Client: The target is S-adenosylmethionine decarboxylase proenzyme from an unclassified Candidatus Stahlbacteria, possibly just one domain. How does my starting nanobody sit on it?

Target: MKLEKILGNHTIVEFYGCLPSIISDSKKVEEAFLEAARLSHARIIDSNFHYFKPYGVSGVVIIAESHFSVHTWPEYNYAAIDFFSCSDVIDVDSALNYLKSVFLPQDVKITHLVRGIVKT

Nanobody: EVQLVESGGGLVQPGGSLRLSCAASGFTFSIDIMAWFRQAPGKEREFVAESLRDGETFYGASVVGRFTMSRDDSKNTVYLQMNSLRAEDTAVYYCAAITIGPGGAQTAYWGQGTLVTVSS

Consultant: Nothing here has been made or tested; all structures and binding effects are predictions. Numbering runs sequentially along each chain.

In CDR2, Glu50 hydrogen-bonds to the target's Ser21, including its backbone, while Leu52 touches Ser21 and Phe58 covers Pro20 and Ser21. In CDR3, Ile98 rests on the target's Leu19 and Leu104, and Gly103 and Gln106 hydrogen-bond to the helix carrying Tyr98, Ser101 and Val102. Framework residues Phe37, Glu44, Arg45 and Phe47 line a target surface that includes Leu19, Asn77, Gln106 and Asp107.

Client: Is binding preserved in the E50F variant, in CDR2?

Consultant: No, it's predicted to fall sharply, and no reliable pose emerges. Phenylalanine cannot make glutamate's hydrogen bonds to the target's Ser21, so the swap probably removes a polar anchor.

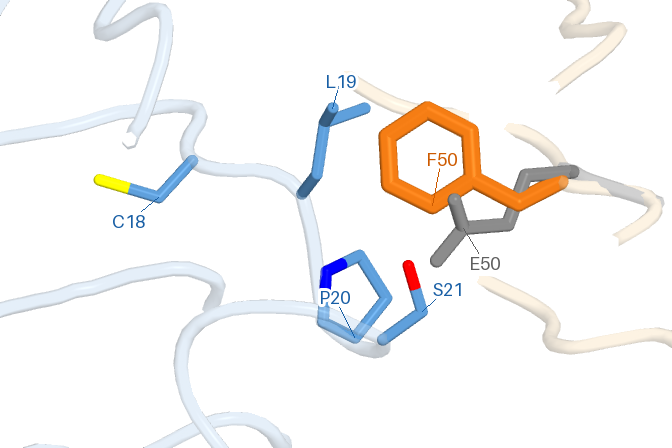
E50F laid onto the earlier pose, with the old side chain gray, the new one orange and target residues Cys18, Leu19, Pro20 and Ser21 blue. Throughout, dashed lines are the polar contacts of just the one model drawn; only those that persist from model to model count as bonds in the text.

Client: Rank G103L, in CDR3, against the running best, still the starting design.

Consultant: The variant is predicted to bind more strongly. Leucine keeps glycine's backbone hydrogen bond to the target's Tyr98 and adds packing against Glu35. Although glutamate ends in a charge, its carbon stem can support a nonpolar neighbor. G103L is carried forward.

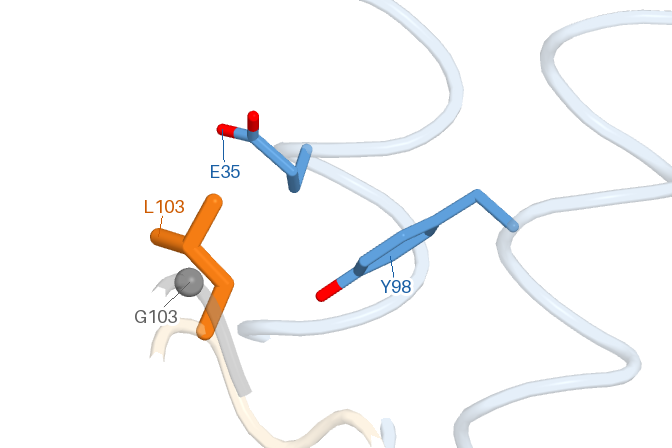
G103L with target residues Glu35 and Tyr98.

Client: What would you expect I100W, also in CDR3, to do?

Consultant: Probably weaken binding a great deal. Ile100 has no consistent target contact, yet with tryptophan the complex has no dependable pose. Contacts don't explain this; the large ring may disturb the loop's shape.

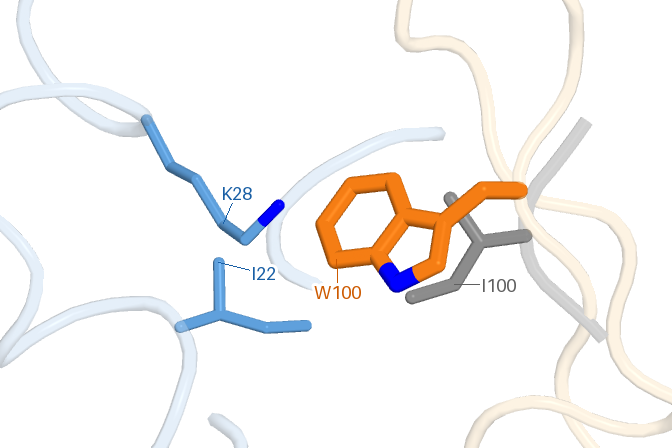
I100W with target residues Ile22 and Lys28.

Client: Does binding hold up with F58Q in CDR2?

Consultant: No, the predicted loss is large, and the binder's placement becomes uncertain. Phe58 lies against the target's Pro20 and Ser21. Aromatic rings pack well on proline, and a flexible, polar glutamine is probably a poor substitute.

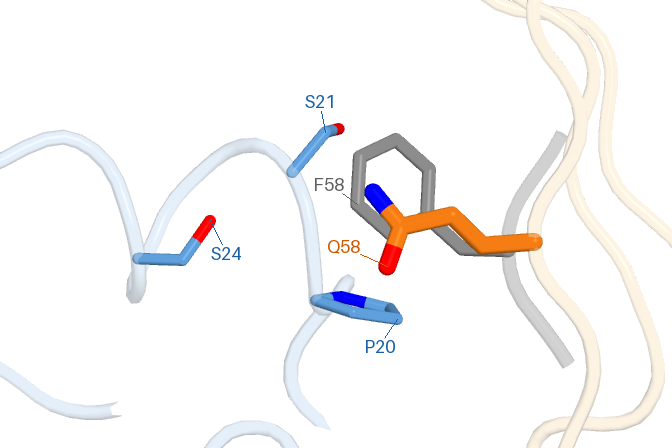
F58Q with target residues Pro20, Ser21 and Ser24.

Client: Which binds more strongly, L103R or the running best?

Consultant: The running best, by prediction. Arginine keeps the backbone bond to the target's Tyr98 and replaces leucine's packing on Glu35 with a salt bridge. An exposed charge pair may gain little, because both partners must give up water to form it.

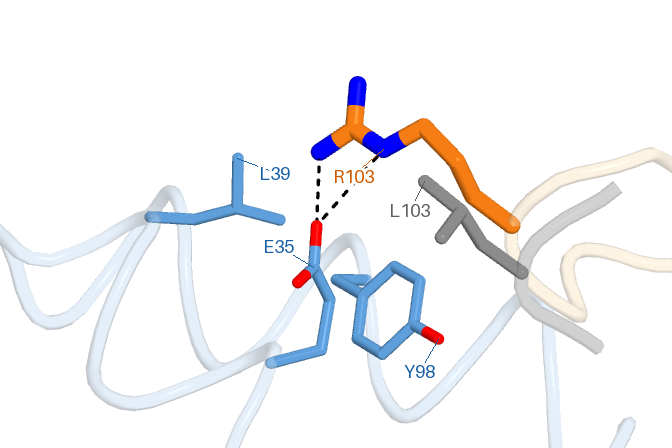
L103R with target residues Glu35, Leu39 and Tyr98.

Client: What effect, if any, should A105Y have in CDR3?

Consultant: It probably weakens binding severely. Alanine only grazes the target's Ser101 and Val102. Tyrosine presses against Tyr98 and Ser101, but the binder's Leu103 loses its contact with Glu35. The added bulk may push a useful neighbor out of place.

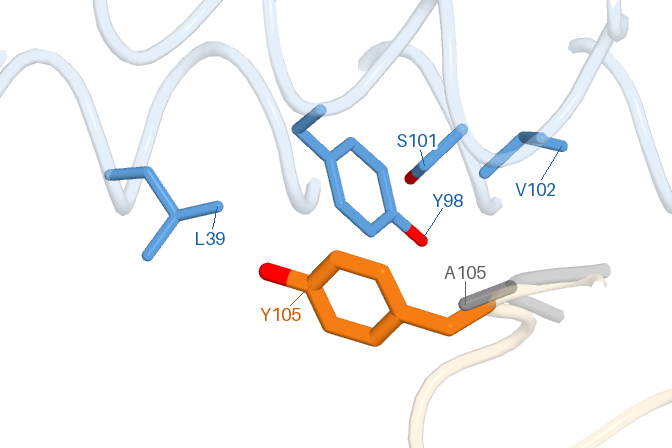
A105Y with target residues Leu39, Tyr98, Ser101 and Val102.

Client: Is binding preserved with E50D in CDR2 and I98G in CDR3 together?

Consultant: No, it's predicted to be greatly reduced, with no trustworthy pose. Aspartate keeps the charge but may be too short to reach the target's Ser21, while glycine removes the side chain resting on its Leu19 and Leu104. Either swap, or both, could be responsible.

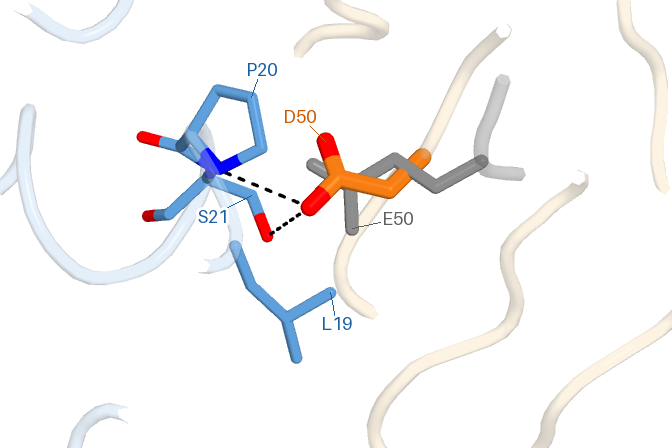
E50D with target residues Leu19, Pro20 and Ser21.

Client: How does Q106L, in CDR3, rank against the running best?

Consultant: They look equivalent in predicted strength, although the pose shifts. Glutamine hydrogen-bonds to the backbone of the target's Ser101 and Val102. Leucine instead contacts Lys28 and Val102, and its backbone bonds to Tyr98. The binder's Asp32 gains a salt bridge to Lys28, while its framework loses packing on the target's Gln106 and Asp107. Gains and losses seem to cancel, and the swap is not kept.

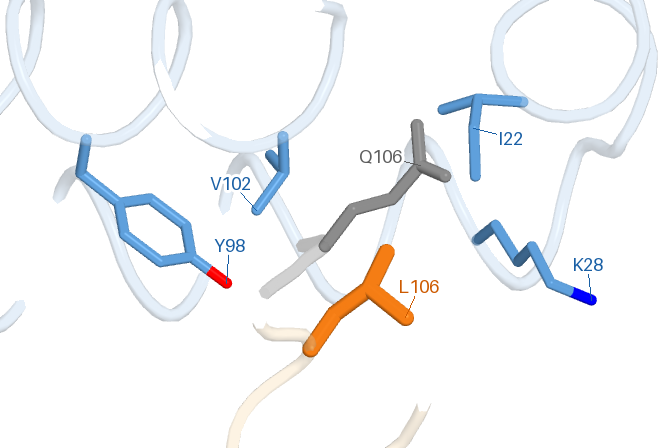
Q106L, with the old binder laid onto the new pose, and target residues Ile22, Lys28, Tyr98 and Val102.

Client: What do you expect from G104L in CDR3?

Consultant: Probably stronger binding. Glycine just brushes the target's Ser101 and Val102, whereas leucine reaches Lys28, Glu31 and Val102. It appears to fill space between helices, against valine and the carbon stems of the charged residues. G104L joins G103L in the running best.

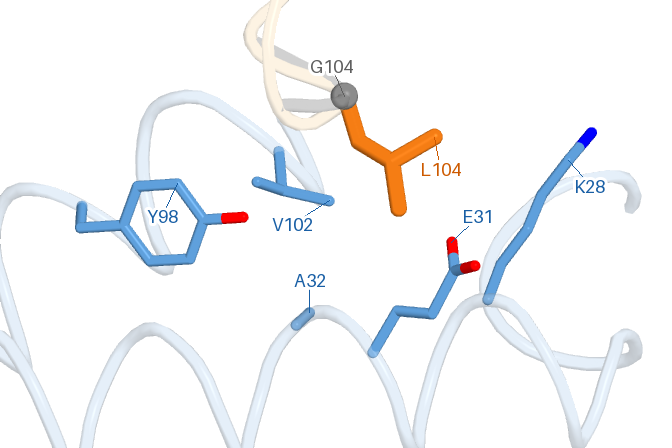
G104L with target residues Lys28, Glu31, Ala32, Tyr98 and Val102.

Client: Does binding survive L103F and L104V together?

Consultant: It's predicted to drop steeply, and no convincing pose remains. The leucines cover the target's Glu35, Lys28, Glu31 and Val102. Phenylalanine is larger and more rigid, and valine is shorter and branches near the backbone. Both stay hydrophobic, so shape probably matters, but their effects can't be separated.

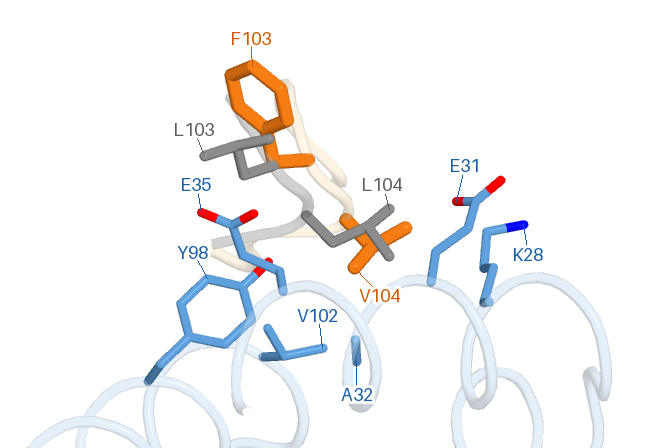
L103F and L104V with target residues Lys28, Glu31, Ala32, Glu35, Tyr98 and Val102.

Client: Compare I98L with the running best. Which is stronger?

Consultant: The running best is predicted to bind more strongly. Leucine touches the target's Leu19 and Leu104 just as isoleucine does, but the binder's Phe37 loses Leu19 and its Trp110 loses the target's Gln106. Moving the branch point may unsettle the surrounding packing.

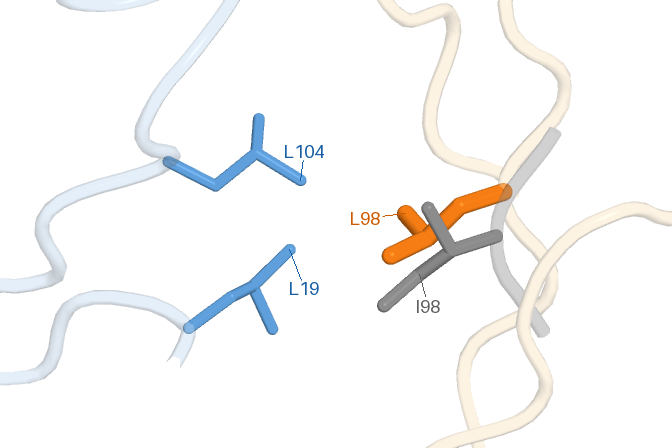
I98L with target residues Leu19 and Leu104.

Client: What should E50Q do to the strength of binding?

Consultant: Probably weaken it greatly. Glutamine still touches the target's Leu19 and Pro20 and keeps a hydrogen bond to Ser21, but loses the packing on that serine and the bond to its backbone. Pro20 and Ser21 begin a helix, where exposed backbone NH groups favor a negative partner. That may be why a neutral amide of similar size falls short.

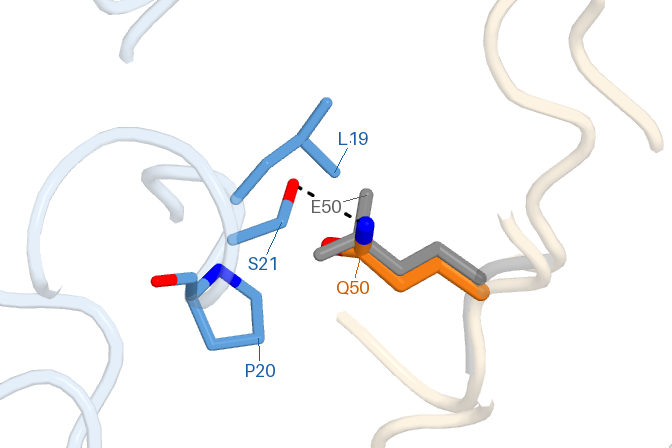
E50Q with target residues Leu19, Pro20 and Ser21.

Client: Is binding preserved with F58W in CDR2 plus A108P in CDR3?

Consultant: Preserved and improved, the prediction says. Tryptophan keeps the target's Pro20 and Ser21 and extends to Ser24. Proline settles against the target's Leu104, which alanine hardly reaches, and may stiffen the loop. The binder's Glu50 and Trp110 give up some packing. Neither swap can take sole credit, and both are carried forward.

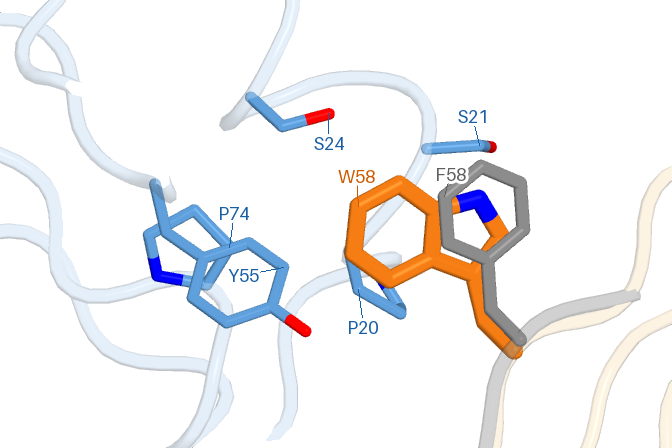
F58W with target residues Pro20, Ser21, Ser24, Tyr55 and Pro74.

Client: Where does P108Y rank against that running best?

Consultant: Far below it in predicted binding. Tyrosine still contacts the target's Leu104, and the binder's Trp58 and Ala61 pick up Pro74 and Asn77. However, framework residues Phe37 and Glu44 come away from the target's Gln106 and Asp107. The larger ring may pry that side of the interface open.

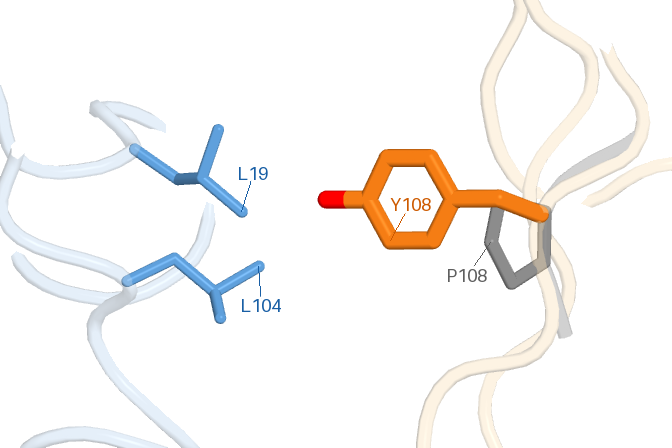
P108Y, with the old binder laid onto the new pose, and target residues Leu19 and Leu104.

Client: What would Q106A do, if anything?

Consultant: Probably strengthen binding. Alanine keeps the backbone bond to the target's Ser101 and the packing on Leu104, giving up Ile22 and the bond to Val102. The binder's Trp58 gains Pro74, while its Phe37 and Phe47 lose Leu19. The contacts don't clearly explain the gain, though a small side chain may let the binder settle more comfortably. Q106A is kept.

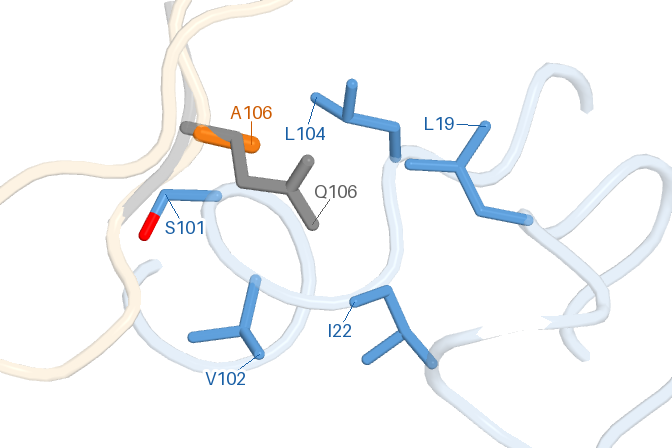
Q106A with target residues Leu19, Ile22, Ser101, Val102 and Leu104.

Client: And is binding maintained with A106K?

Consultant: No, it's predicted to be reduced. Lysine restores glutamine's contacts with the target's Ile22 and Val102, but the binder's Trp58 loses Pro74 and its Ala61 loses Tyr76. Extra contacts here may cost a better fit elsewhere, and a charge may sit poorly among these nonpolar residues.

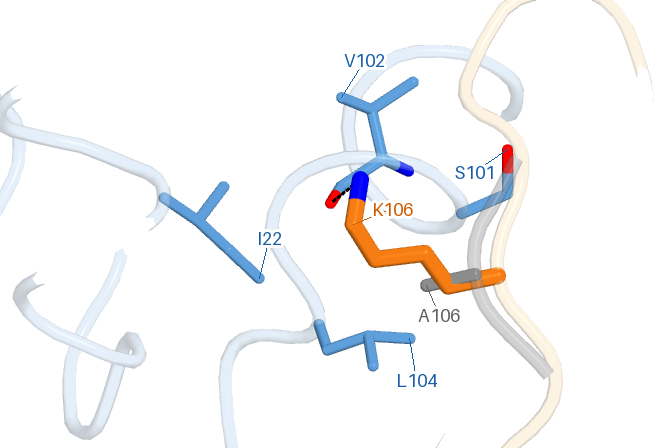
A106K with target residues Ile22, Ser101, Val102 and Leu104.

Client: Which design is best overall?

Consultant: The one carrying F58W, G103L, G104L, Q106A and A108P. It is predicted to bind far more strongly than the start, with a confidently modelled interface.

Its sequence: EVQLVESGGGLVQPGGSLRLSCAASGFTFSIDIMAWFRQAPGKEREFVAESLRDGETWYGASVVGRFTMSRDDSKNTVYLQMNSLRAEDTAVYYCAAITIGPLLAATPYWGQGTLVTVSS

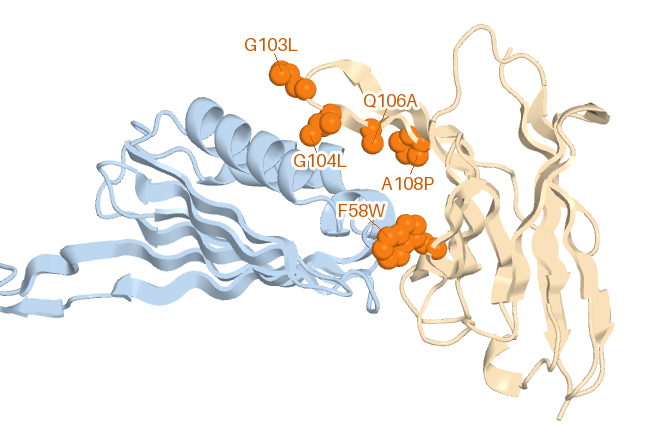
The whole final complex, with the target pale blue, the binder pale orange and side chains that differ from the start as orange spheres.

Client: So what does this target want from a binder?

Consultant: Around the target's Pro20 and Ser21, the predictions favor glutamate at binder position 50 for hydrogen bonding and an aromatic ring at 58. In the final design, that tryptophan also reaches Ser24, Tyr55 and Pro74. On the target's Leu19 and Leu104, they favor isoleucine at binder position 98, with a compact residue such as proline at 108.

Along the target's helices, they favor leucines at binder positions 103 and 104, covering Glu35, Lys28, Glu31 and Val102. Alanine suffices at 106, where the backbone bonds to Ser101. The framework's contacts with the target's Gln106 and Asp107 also appear worth preserving.

They disfavor neutral replacements at binder position 50, glutamine at 58, large aromatics at 100, 105 and 108, and long positive side chains at 103 and 106. A new contact or salt bridge is no guarantee of stronger predicted binding, so check what each swap costs elsewhere.